# Reading a nanobody's grip on a UspA domain

The binder covers a patch where a helix runs beside the edge of a strand. Small nonpolar residues make a shallow greasy floor, and charged and polar groups ring it. An incoming loop must therefore fill a nonpolar surface while finding partners for the charges around it. The target is a UspA domain-containing protein from Desulfovibrionaceae, and the binder is a nanobody whose residues are numbered sequentially. All structures and effects described here were computed, not measured at the bench.

Target sequence: MEIKRILLPVDGSKSSLTAAGEAASLANIFTADVLLVHCNEVFPNLKQHLDYAREVAKLSNEILGPARDILQDHNIRYVERVVDGSPAEEIAELARREKCDLIVMSSRGRTVLEGLLLGSVTQRVLKLAPCRVLVIPAGS

Starting nanobody: QVQLQESGGGLVQAGGSLRLSCAVSGITITRSVMYWYRQAPGKQRELVAIIIGVDITFYADSAKGRFTISRDNTKNTVYLQMDNLKPEDTAVYYCNAEKGGRDYWGQGTQVTVSS

In silico complex, binder last:
Amino acid sequence: MEIKRILLPVDGSKSSLTAAGEAASLANIFTADVLLVHCNEVFPNLKQHLDYAREVAKLSNEILGPARDILQDHNIRYVERVVDGSPAEEIAELARREKCDLIVMSSRGRTVLEGLLLGSVTQRVLKLAPCRVLVIPAGS
Amino acid sequence: QVQLQESGGGLVQAGGSLRLSCAVSGITITRSVMYWYRQAPGKQRELVAIIIGVDITFYADSAKGRFTISRDNTKNTVYLQMDNLKPEDTAVYYCNAEKGGRDYWGQGTQVTVSS
């Protein structure tokens, strides 16, 4: 199995940062590049703000920053993307367009629903993904 | 102790180009949202460009296709390449960094585009 490009979606949750650590370890093992992505799906009250791009940039930097630090600490080659839309669809499409070999993501995201093994985004990515998906269990 | 120092402004004829630089000390720009703003006389300060990371950029409509924001993380420096300048681009250009809810501003550099 050759892994040359890993897609790493992050959403600001601790579980997505755990997935970032695993992605960094795998990228080191395979000498792979990482595509670090955040999908911006939340537009609360942005229609009332004239500076939409500024607010998106602030939020995106807060979400990407900790994962960026993990990748930098492991000396991983990476690029960053922010996409707008439904997370699972955008993640799958980005993986296809960028020819990613592996998606690494947590089993759950920001929303923790009692009794569920996989979050809704992760479930849908497993259905849509054009490549292998490594799901990292949420939790300590 | 955070300091932002703009340079590269000046007088240029319409259609010309300038490259602005913002040297940053006291914070690491890779962990900051970096901005260029401008303010023409008698007008409100307006956002020109934003950069996060290496290649995530946003531009005001007035700047799209003509201006390019970039950064050199090894020099902790942000750039604004301005091409095809127009007299309406005449303004003081400010570098701004946002980190952890705090904003840091430079003193600005004057760009004057003559017709």

On the target, helix residues A53, A57, S60 and N61 formed much of the floor, with R54, K58 and R68 adding positive charge. Strand residues E80, R81 and V82 lay alongside. In the starting design, binder I50, I52 and F58 covered the floor, binder D55 paired with target R81, and binder R31 reached target D69. This design was the first baseline.

## Step 1: Y35F

Mutation Y35F, at the base of CDR1, ranked better than the baseline and was carried forward. Y35 had packed on target R54, and F35 did the same. The lost hydroxyl had made no hydrogen bond to the target, so the ring alone may have suited this spot. Nearby, binder N96 gained a hydrogen bond to target R54, while I50 lost its packing there.

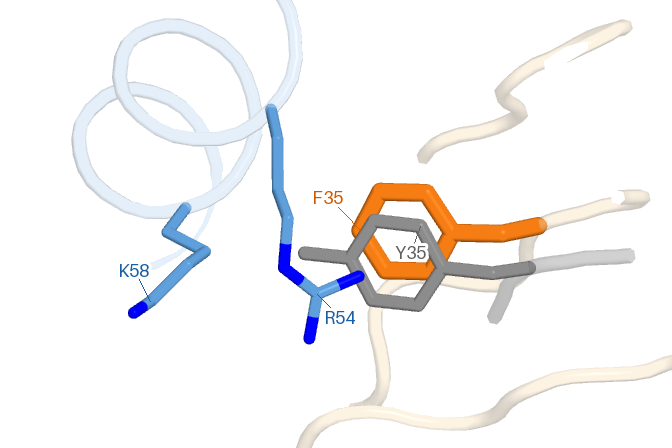
Y35F beside target residues R54 and K58, with the old side chain in gray, the new one in orange and the target in blue. Each close-up shows one of several predicted models, with close polar atoms joined by dashes; the discussion ignores those that don't recur across predictions.

## Step 2: S32H, V54R and I56Y

Together, S32H in CDR1 and V54R and I56Y in CDR2 raised the predicted affinity, and all three joined the baseline. V54 had made no steady contact. R54 packed on target V79 and R81, and formed a salt bridge with target E98. I56 had packed on E80, R81 and V82; Y56 shifted to V82, V83 and D84, with a hydrogen bond to D84. H32 still only grazed N61. New polar partners may explain the gain, but the binder also shifted, and the three effects cannot be separated.

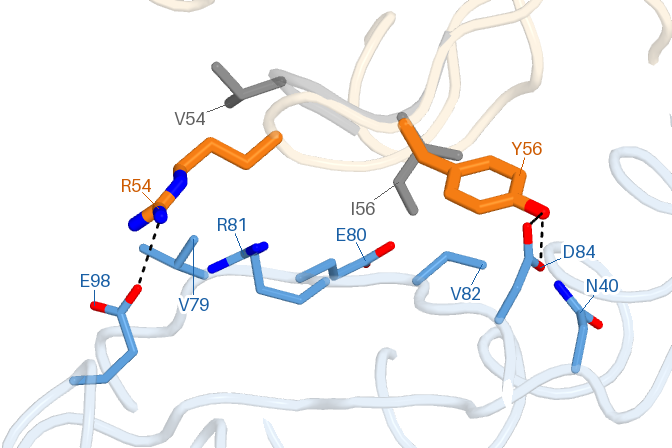
V54R and I56Y near target residues V79, E80, R81, V82, D84 and E98.

## Step 3: T30S, R31K and R54T

With T30S and R31K in CDR1 and R54T in CDR2, predicted affinity fell, so the baseline stayed. S30 touched R68 and E80 as lightly as T30 had. K31 kept its backbone hydrogen bonds to N61 and R68 but exchanged the salt bridge with D69 for a hydrogen bond to Q72. T54 gave up the salt bridge with target E98, and binder D55 lost its pairing with R81. Losing the positive charge at 54 may have contributed, though no mutation was tested alone.

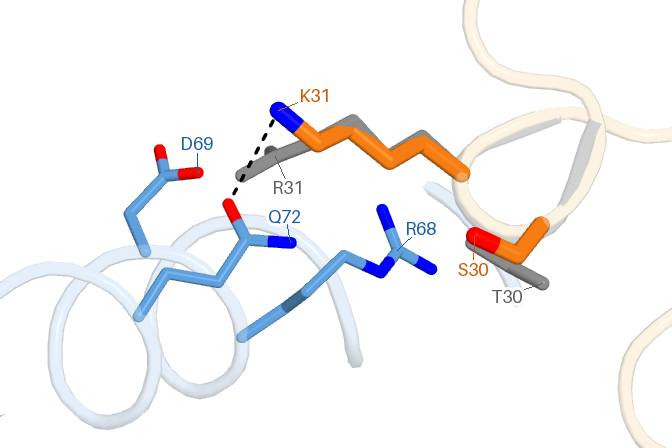
T30S and R31K near target residues R68, D69 and Q72.

## Step 4: Y59F

Mutation Y59F, at the end of CDR2, left the predicted ranking essentially unchanged, and the baseline was kept. Both Y59 and F59 only brushed target L50. A hydroxyl without a target partner probably had little to contribute at this margin of the interface.

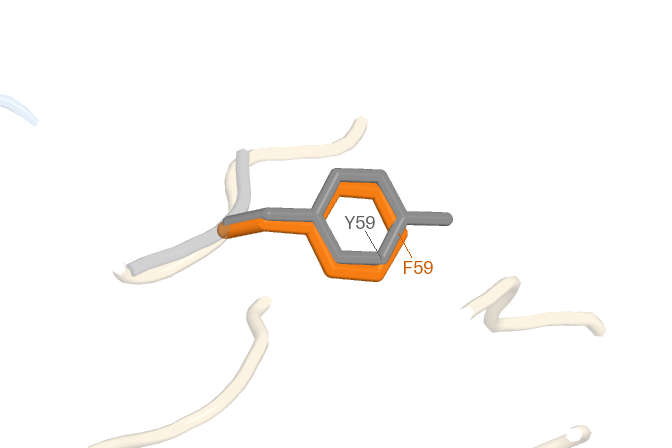
Y59F at the edge of the interface, with no target residue close enough to be drawn.

## Step 5: R31K, V33Y and E98Y

The combination of R31K and V33Y in CDR1 with E98Y in CDR3 ranked far worse and was dropped. In the baseline, R31 held N61, R68 and D69, V33 packed on A57 and N61, and binder E98 lay lightly against K58. The model could not place the variant reliably, so its new contacts are unknown. The much larger Y33 may have crowded a spot that held a small valine, but the blame cannot be assigned.

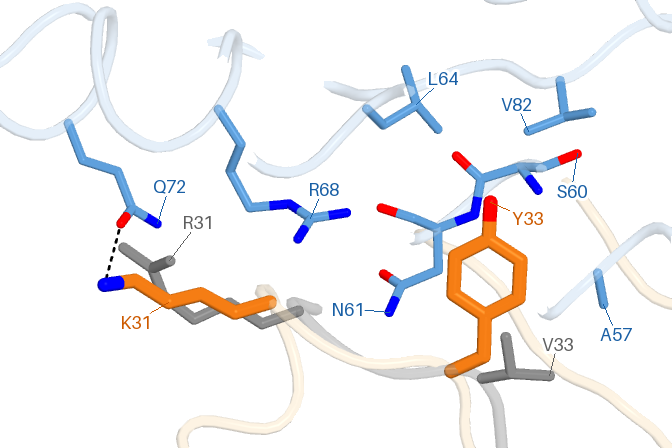
R31K and V33Y near target residues A57, S60, N61, R68 and Q72.

## Step 6: R31Y

Alone, R31Y had a strongly negative predicted effect, and the baseline stood. R31 had used its backbone to hydrogen-bond N61 and R68, packed on R68, and formed a salt bridge with D69. No trustworthy placement emerged for Y31, so the contacts cannot show what failed. A bulky, uncharged side chain may fit poorly among these polar and charged neighbors.

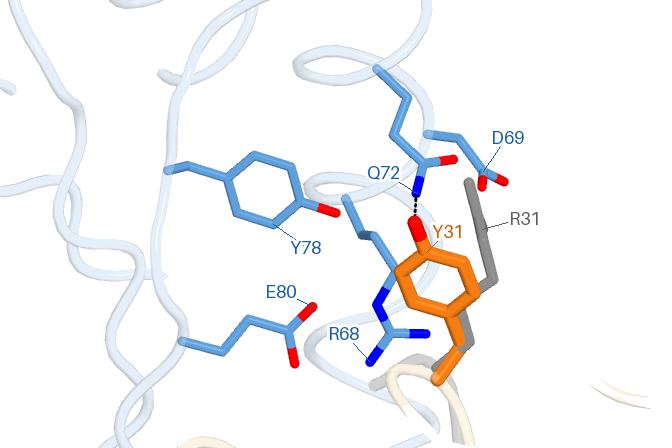
R31Y near target residues R68, D69, Q72 and E80.

## Step 7: D55T

Mutation D55T, in the middle of CDR2, sharply lowered predicted affinity and was not kept. D55 had formed a salt bridge with target R81; T55 merely grazed it. The loss of a negative charge facing a positive one is a plausible reason. Neighbors loosened too: binder R54 lost its backbone pairing with E80 and its packing on V79, and R31 lost its backbone hydrogen bond to R68.

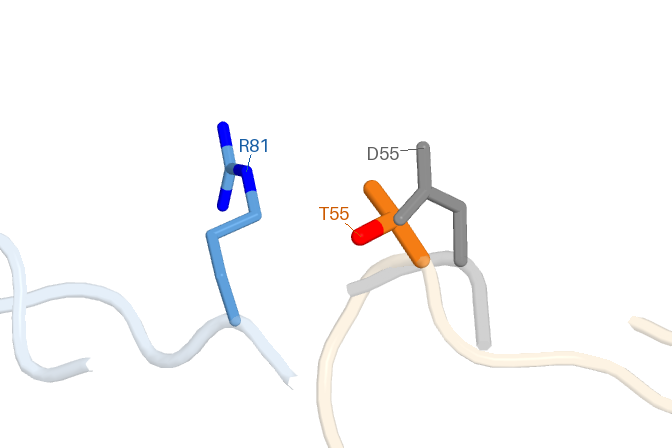
D55T facing target residue R81.

## Step 8: Y56M

Replacing the CDR2 tyrosine through Y56M ranked worse, leaving the baseline in place. Y56 had packed on V82, V83 and D84 and hydrogen-bonded D84. M56 packed instead on E80, R81 and V82. Methionine is nonpolar and flexible, so it could fill space but not replace the bond to D84, which may be why it fell short. Contacts from R31 to R68 and from I52 to S60 also disappeared.

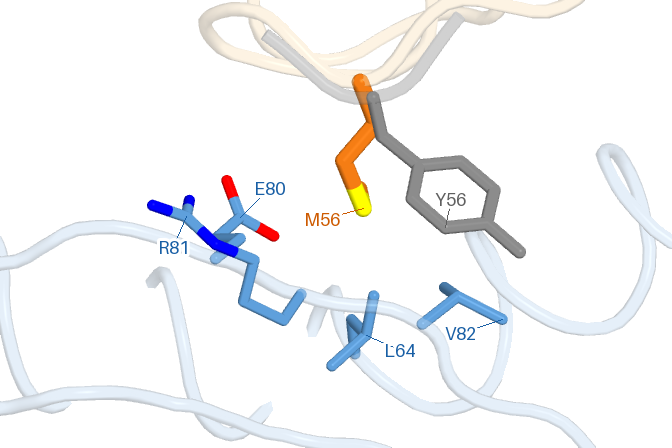
Y56M near target residues E80, R81 and V82.

## Step 9: F35Y, R54V and Y56I

The trio F35Y, R54V and Y56I restored the starting residues at three positions and ranked far worse; none was adopted. Y35 still packed on target R54. V54 packed on Y78 and kept a backbone hydrogen bond to E80, but it lost the salt bridge with E98. I56 returned to E80, R81 and V82, without the hydrogen bond to D84. Fewer polar partners may explain the drop. H32, which remained, evidently could not sustain the earlier predicted gain by itself.

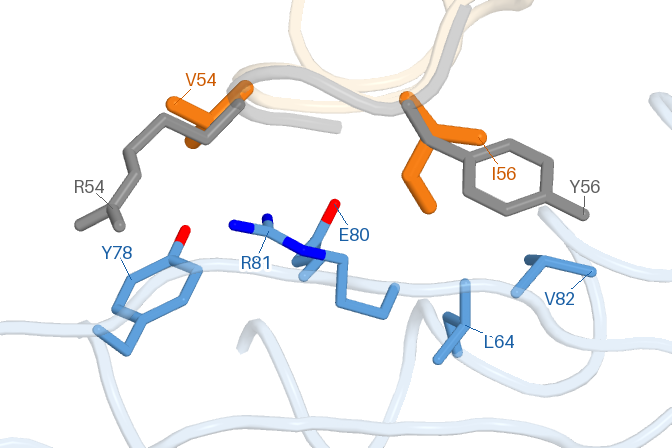
R54V and Y56I near target residues Y78, E80, R81 and V82.

## Step 10: R31S, V33K and I52D

When R31S and V33K in CDR1 were joined by I52D in CDR2, the predicted effect was strongly negative, and the baseline held. V33 had covered A57 and N61, while I52 had packed on S60, N61 and V82. The variant had no dependable pose. Placing charged K33 and D52 against this largely uncharged floor may have been costly, though the share of each mutation is unknown.

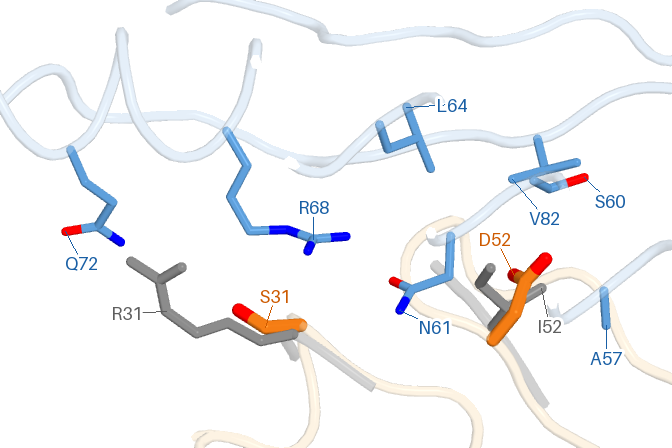
R31S and I52D near target residues A57, S60, N61, R68 and V82.

## Step 11: Y56N

Mutation Y56N in CDR2 lowered predicted affinity, so Y56 remained in the baseline. N56 packed on R81 and V82 and hydrogen-bonded the backbone of V82, but no longer reached D84. Asparagine is polar but small and lacks a ring, which may be why one new hydrogen bond did not compensate. Binder R54 also lost its backbone pairing with E80.

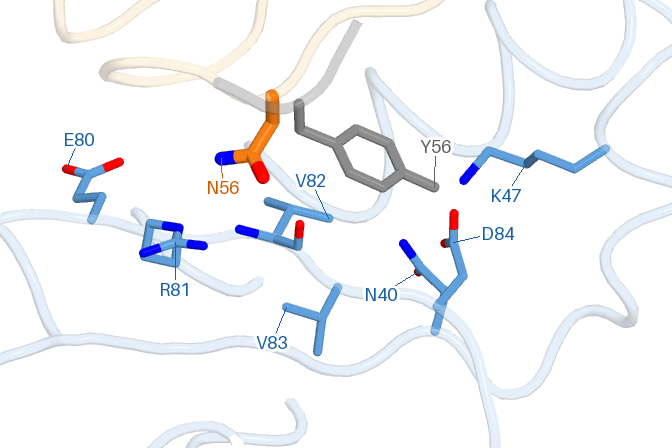
Y56N near target residues E80, R81, V82, V83 and D84.

## Step 12: R31L

Mutation R31L in CDR1 ranked far worse and was discarded. The arginine it replaced had packed on R68 and paired with D69. The predicted position of L31 was too uncertain to interpret. As with R31Y, a bulky side chain without charge may suit these surroundings badly.

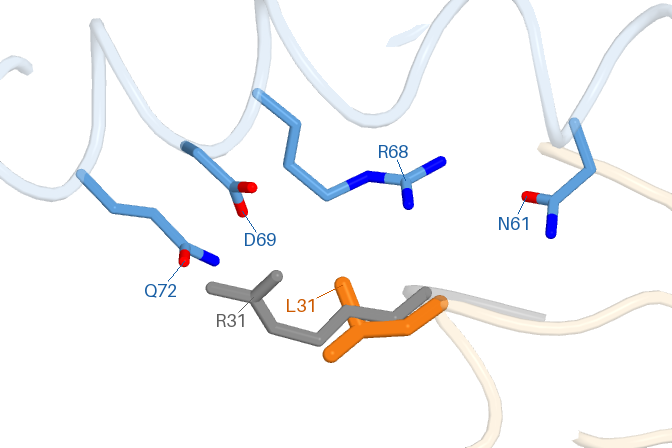
R31L near target residues N61, R68, D69 and Q72.

## Step 13: G53A, Y56D and F58Y

Three CDR2 mutations, G53A, Y56D and F58Y, together caused a large fall in predicted affinity, and the baseline was retained. G53 had barely met E80, Y56 had bonded D84, and F58 had packed on target K47 and A53. The variant could not be placed with confidence. D56 would bring a negative charge toward the negative D84, a possible source of trouble, but the other two mutations may also have mattered.

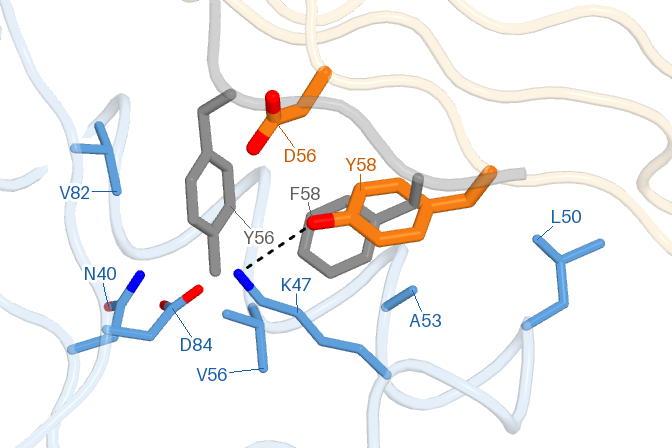
Y56D and F58Y near target residues K47, A53, V82 and D84.

## Step 14: R31N, H32L and V33K

Changing three consecutive CDR1 residues, through R31N, H32L and V33K, ranked far worse, and the baseline was unchanged. R31 had contacted N61, R68 and D69; H32 had only skimmed N61; V33 had packed on A57 and N61. Again, no reliable pose was available. Lysine's charge may be unwelcome where V33 met nonpolar A57, but the trio cannot isolate that effect.

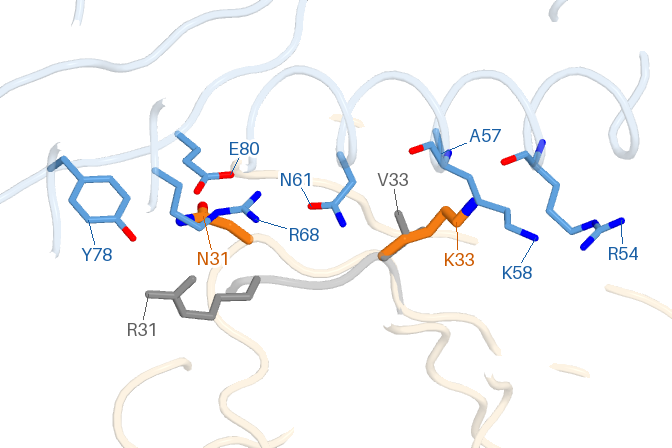
R31N and V33K near target residues R54, A57, N61 and R68.

## Step 15: F35N

A single mutation, F35N, greatly reduced predicted affinity, and F35 stayed in the baseline. F35 had packed on target R54, whereas N35 had no clear modelled position. Asparagine is smaller, polar and not aromatic, so it may have been a poor substitute for the ring.

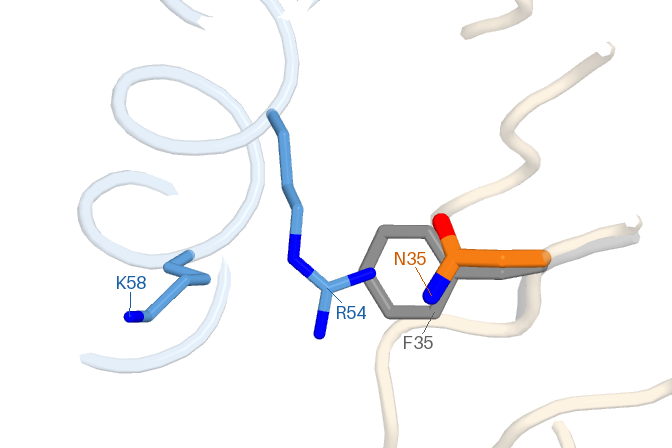
F35N near target residues R54 and K58.

## Step 16: Y56W

Mutation Y56W in CDR2 ranked better and became part of the baseline. Y56 had packed on V82, V83 and D84. W56 packed on A57, V82 and D84, and kept a hydrogen bond to D84. Tryptophan offers a larger aromatic surface while retaining a polar group, which may be why it surpassed tyrosine.

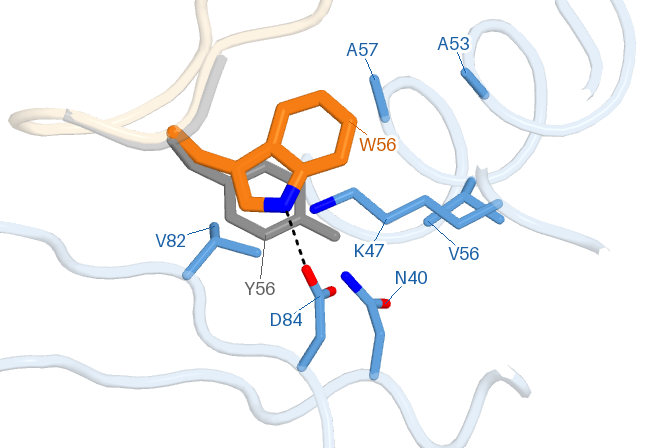
Y56W near target residues A53, A57, V82 and D84.

## Step 17: T30L

Mutation T30L in CDR1 ranked worse, and the baseline kept T30. That threonine had lightly touched R68 and E80; L30 touched only E80. A larger, nonpolar side chain may be less suitable beside these charged residues. The neighboring R31 also lost its salt bridge with D69.

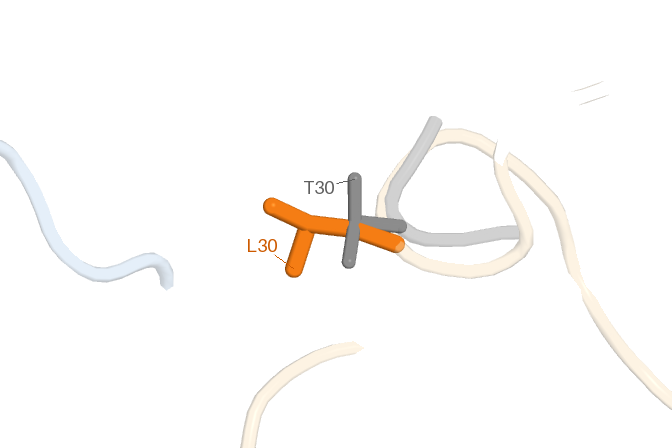
T30L in CDR1, with no target residue close enough to be drawn.

## Step 18: R31A, H32S and F58H

With R31A and H32S in CDR1 and F58H in CDR2, predicted affinity rose, and all three entered the baseline. A31 kept the backbone hydrogen bond to N61 and packing on R68, but lost the salt bridge with D69 and the hydrogen bond to Q72. S32 grazed N61, as H32 had. F58 had packed on Q48, L50 and A53; H58 kept only A53. Meanwhile, binder L47 gained packing on target R54, I50 on L50, and W56 on A53. These gains may have offset the losses, but the credit cannot be divided among the mutations.

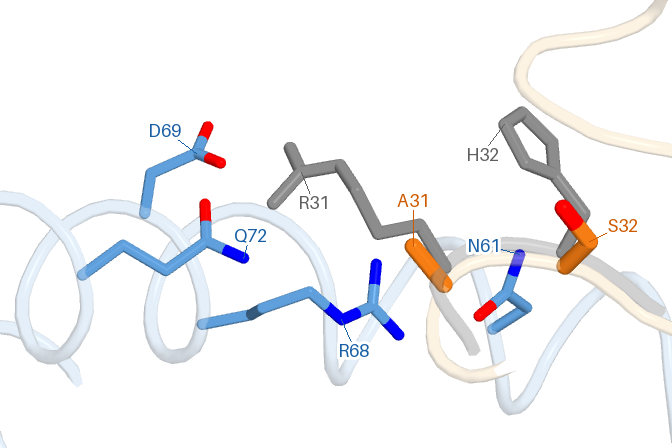
R31A and H32S near target residues N61, R68, D69 and Q72.

## The final design

The design from step 18 was the overall best, ranking far better than the start. Its interface was modelled with confidence.

Final nanobody: QVQLQESGGGLVQAGGSLRLSCAVSGITITASVMFWYRQAPGKQRELVAIIIGRDWTHYADSAKGRFTISRDNTKNTVYLQMDNLKPEDTAVYYCNAEKGGRDYWGQGTQVTVSS

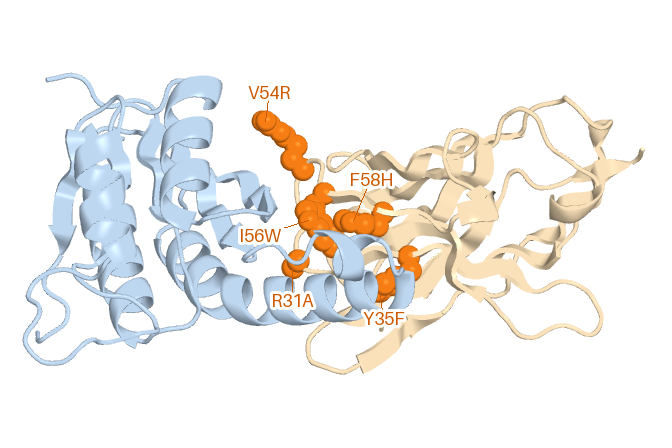
The whole final complex, with the target in pale blue, the binder in pale orange and the changed side chains as orange spheres.

## What this target wants from a binder

The predictions favored a nonpolar center with well-placed polar contacts at its rim. The clearest evidence concerned binder position 56, where W ranked above Y, and Y above M and N. A broad aromatic side chain that could also hydrogen-bond D84 suited this site best. At position 55, a negative charge facing target R81 mattered greatly in the one replacement tried. Position 35 favored F over Y, and strongly over N.

Other lessons carry more doubt. R54 on the binder paired with target E98, and designs that lost this arginine ranked worse, but always alongside other mutations. V33 and I52 covered the floor around A57, S60 and N61. Every set that put K or Y at 33, or D at 52, ranked far worse, so small or medium nonpolar residues look prudent there.

Position 31 needs care. Y and L were strongly unfavorable alone, yet A was accepted within a successful trio, so the salt bridge with D69 was not indispensable. What A31 retained was its backbone bond to N61 and its contact with R68. At position 30, T was preferred to L. Position 59 tolerated Y or F equally, and position 58 remains open because its mutations were tested only in groups.

For a new design, the predictions favor keeping F35, D55 and W56, preserving R54, and keeping the center nonpolar. They advise against charge at 33 or 52, and against bulky uncharged side chains at 31.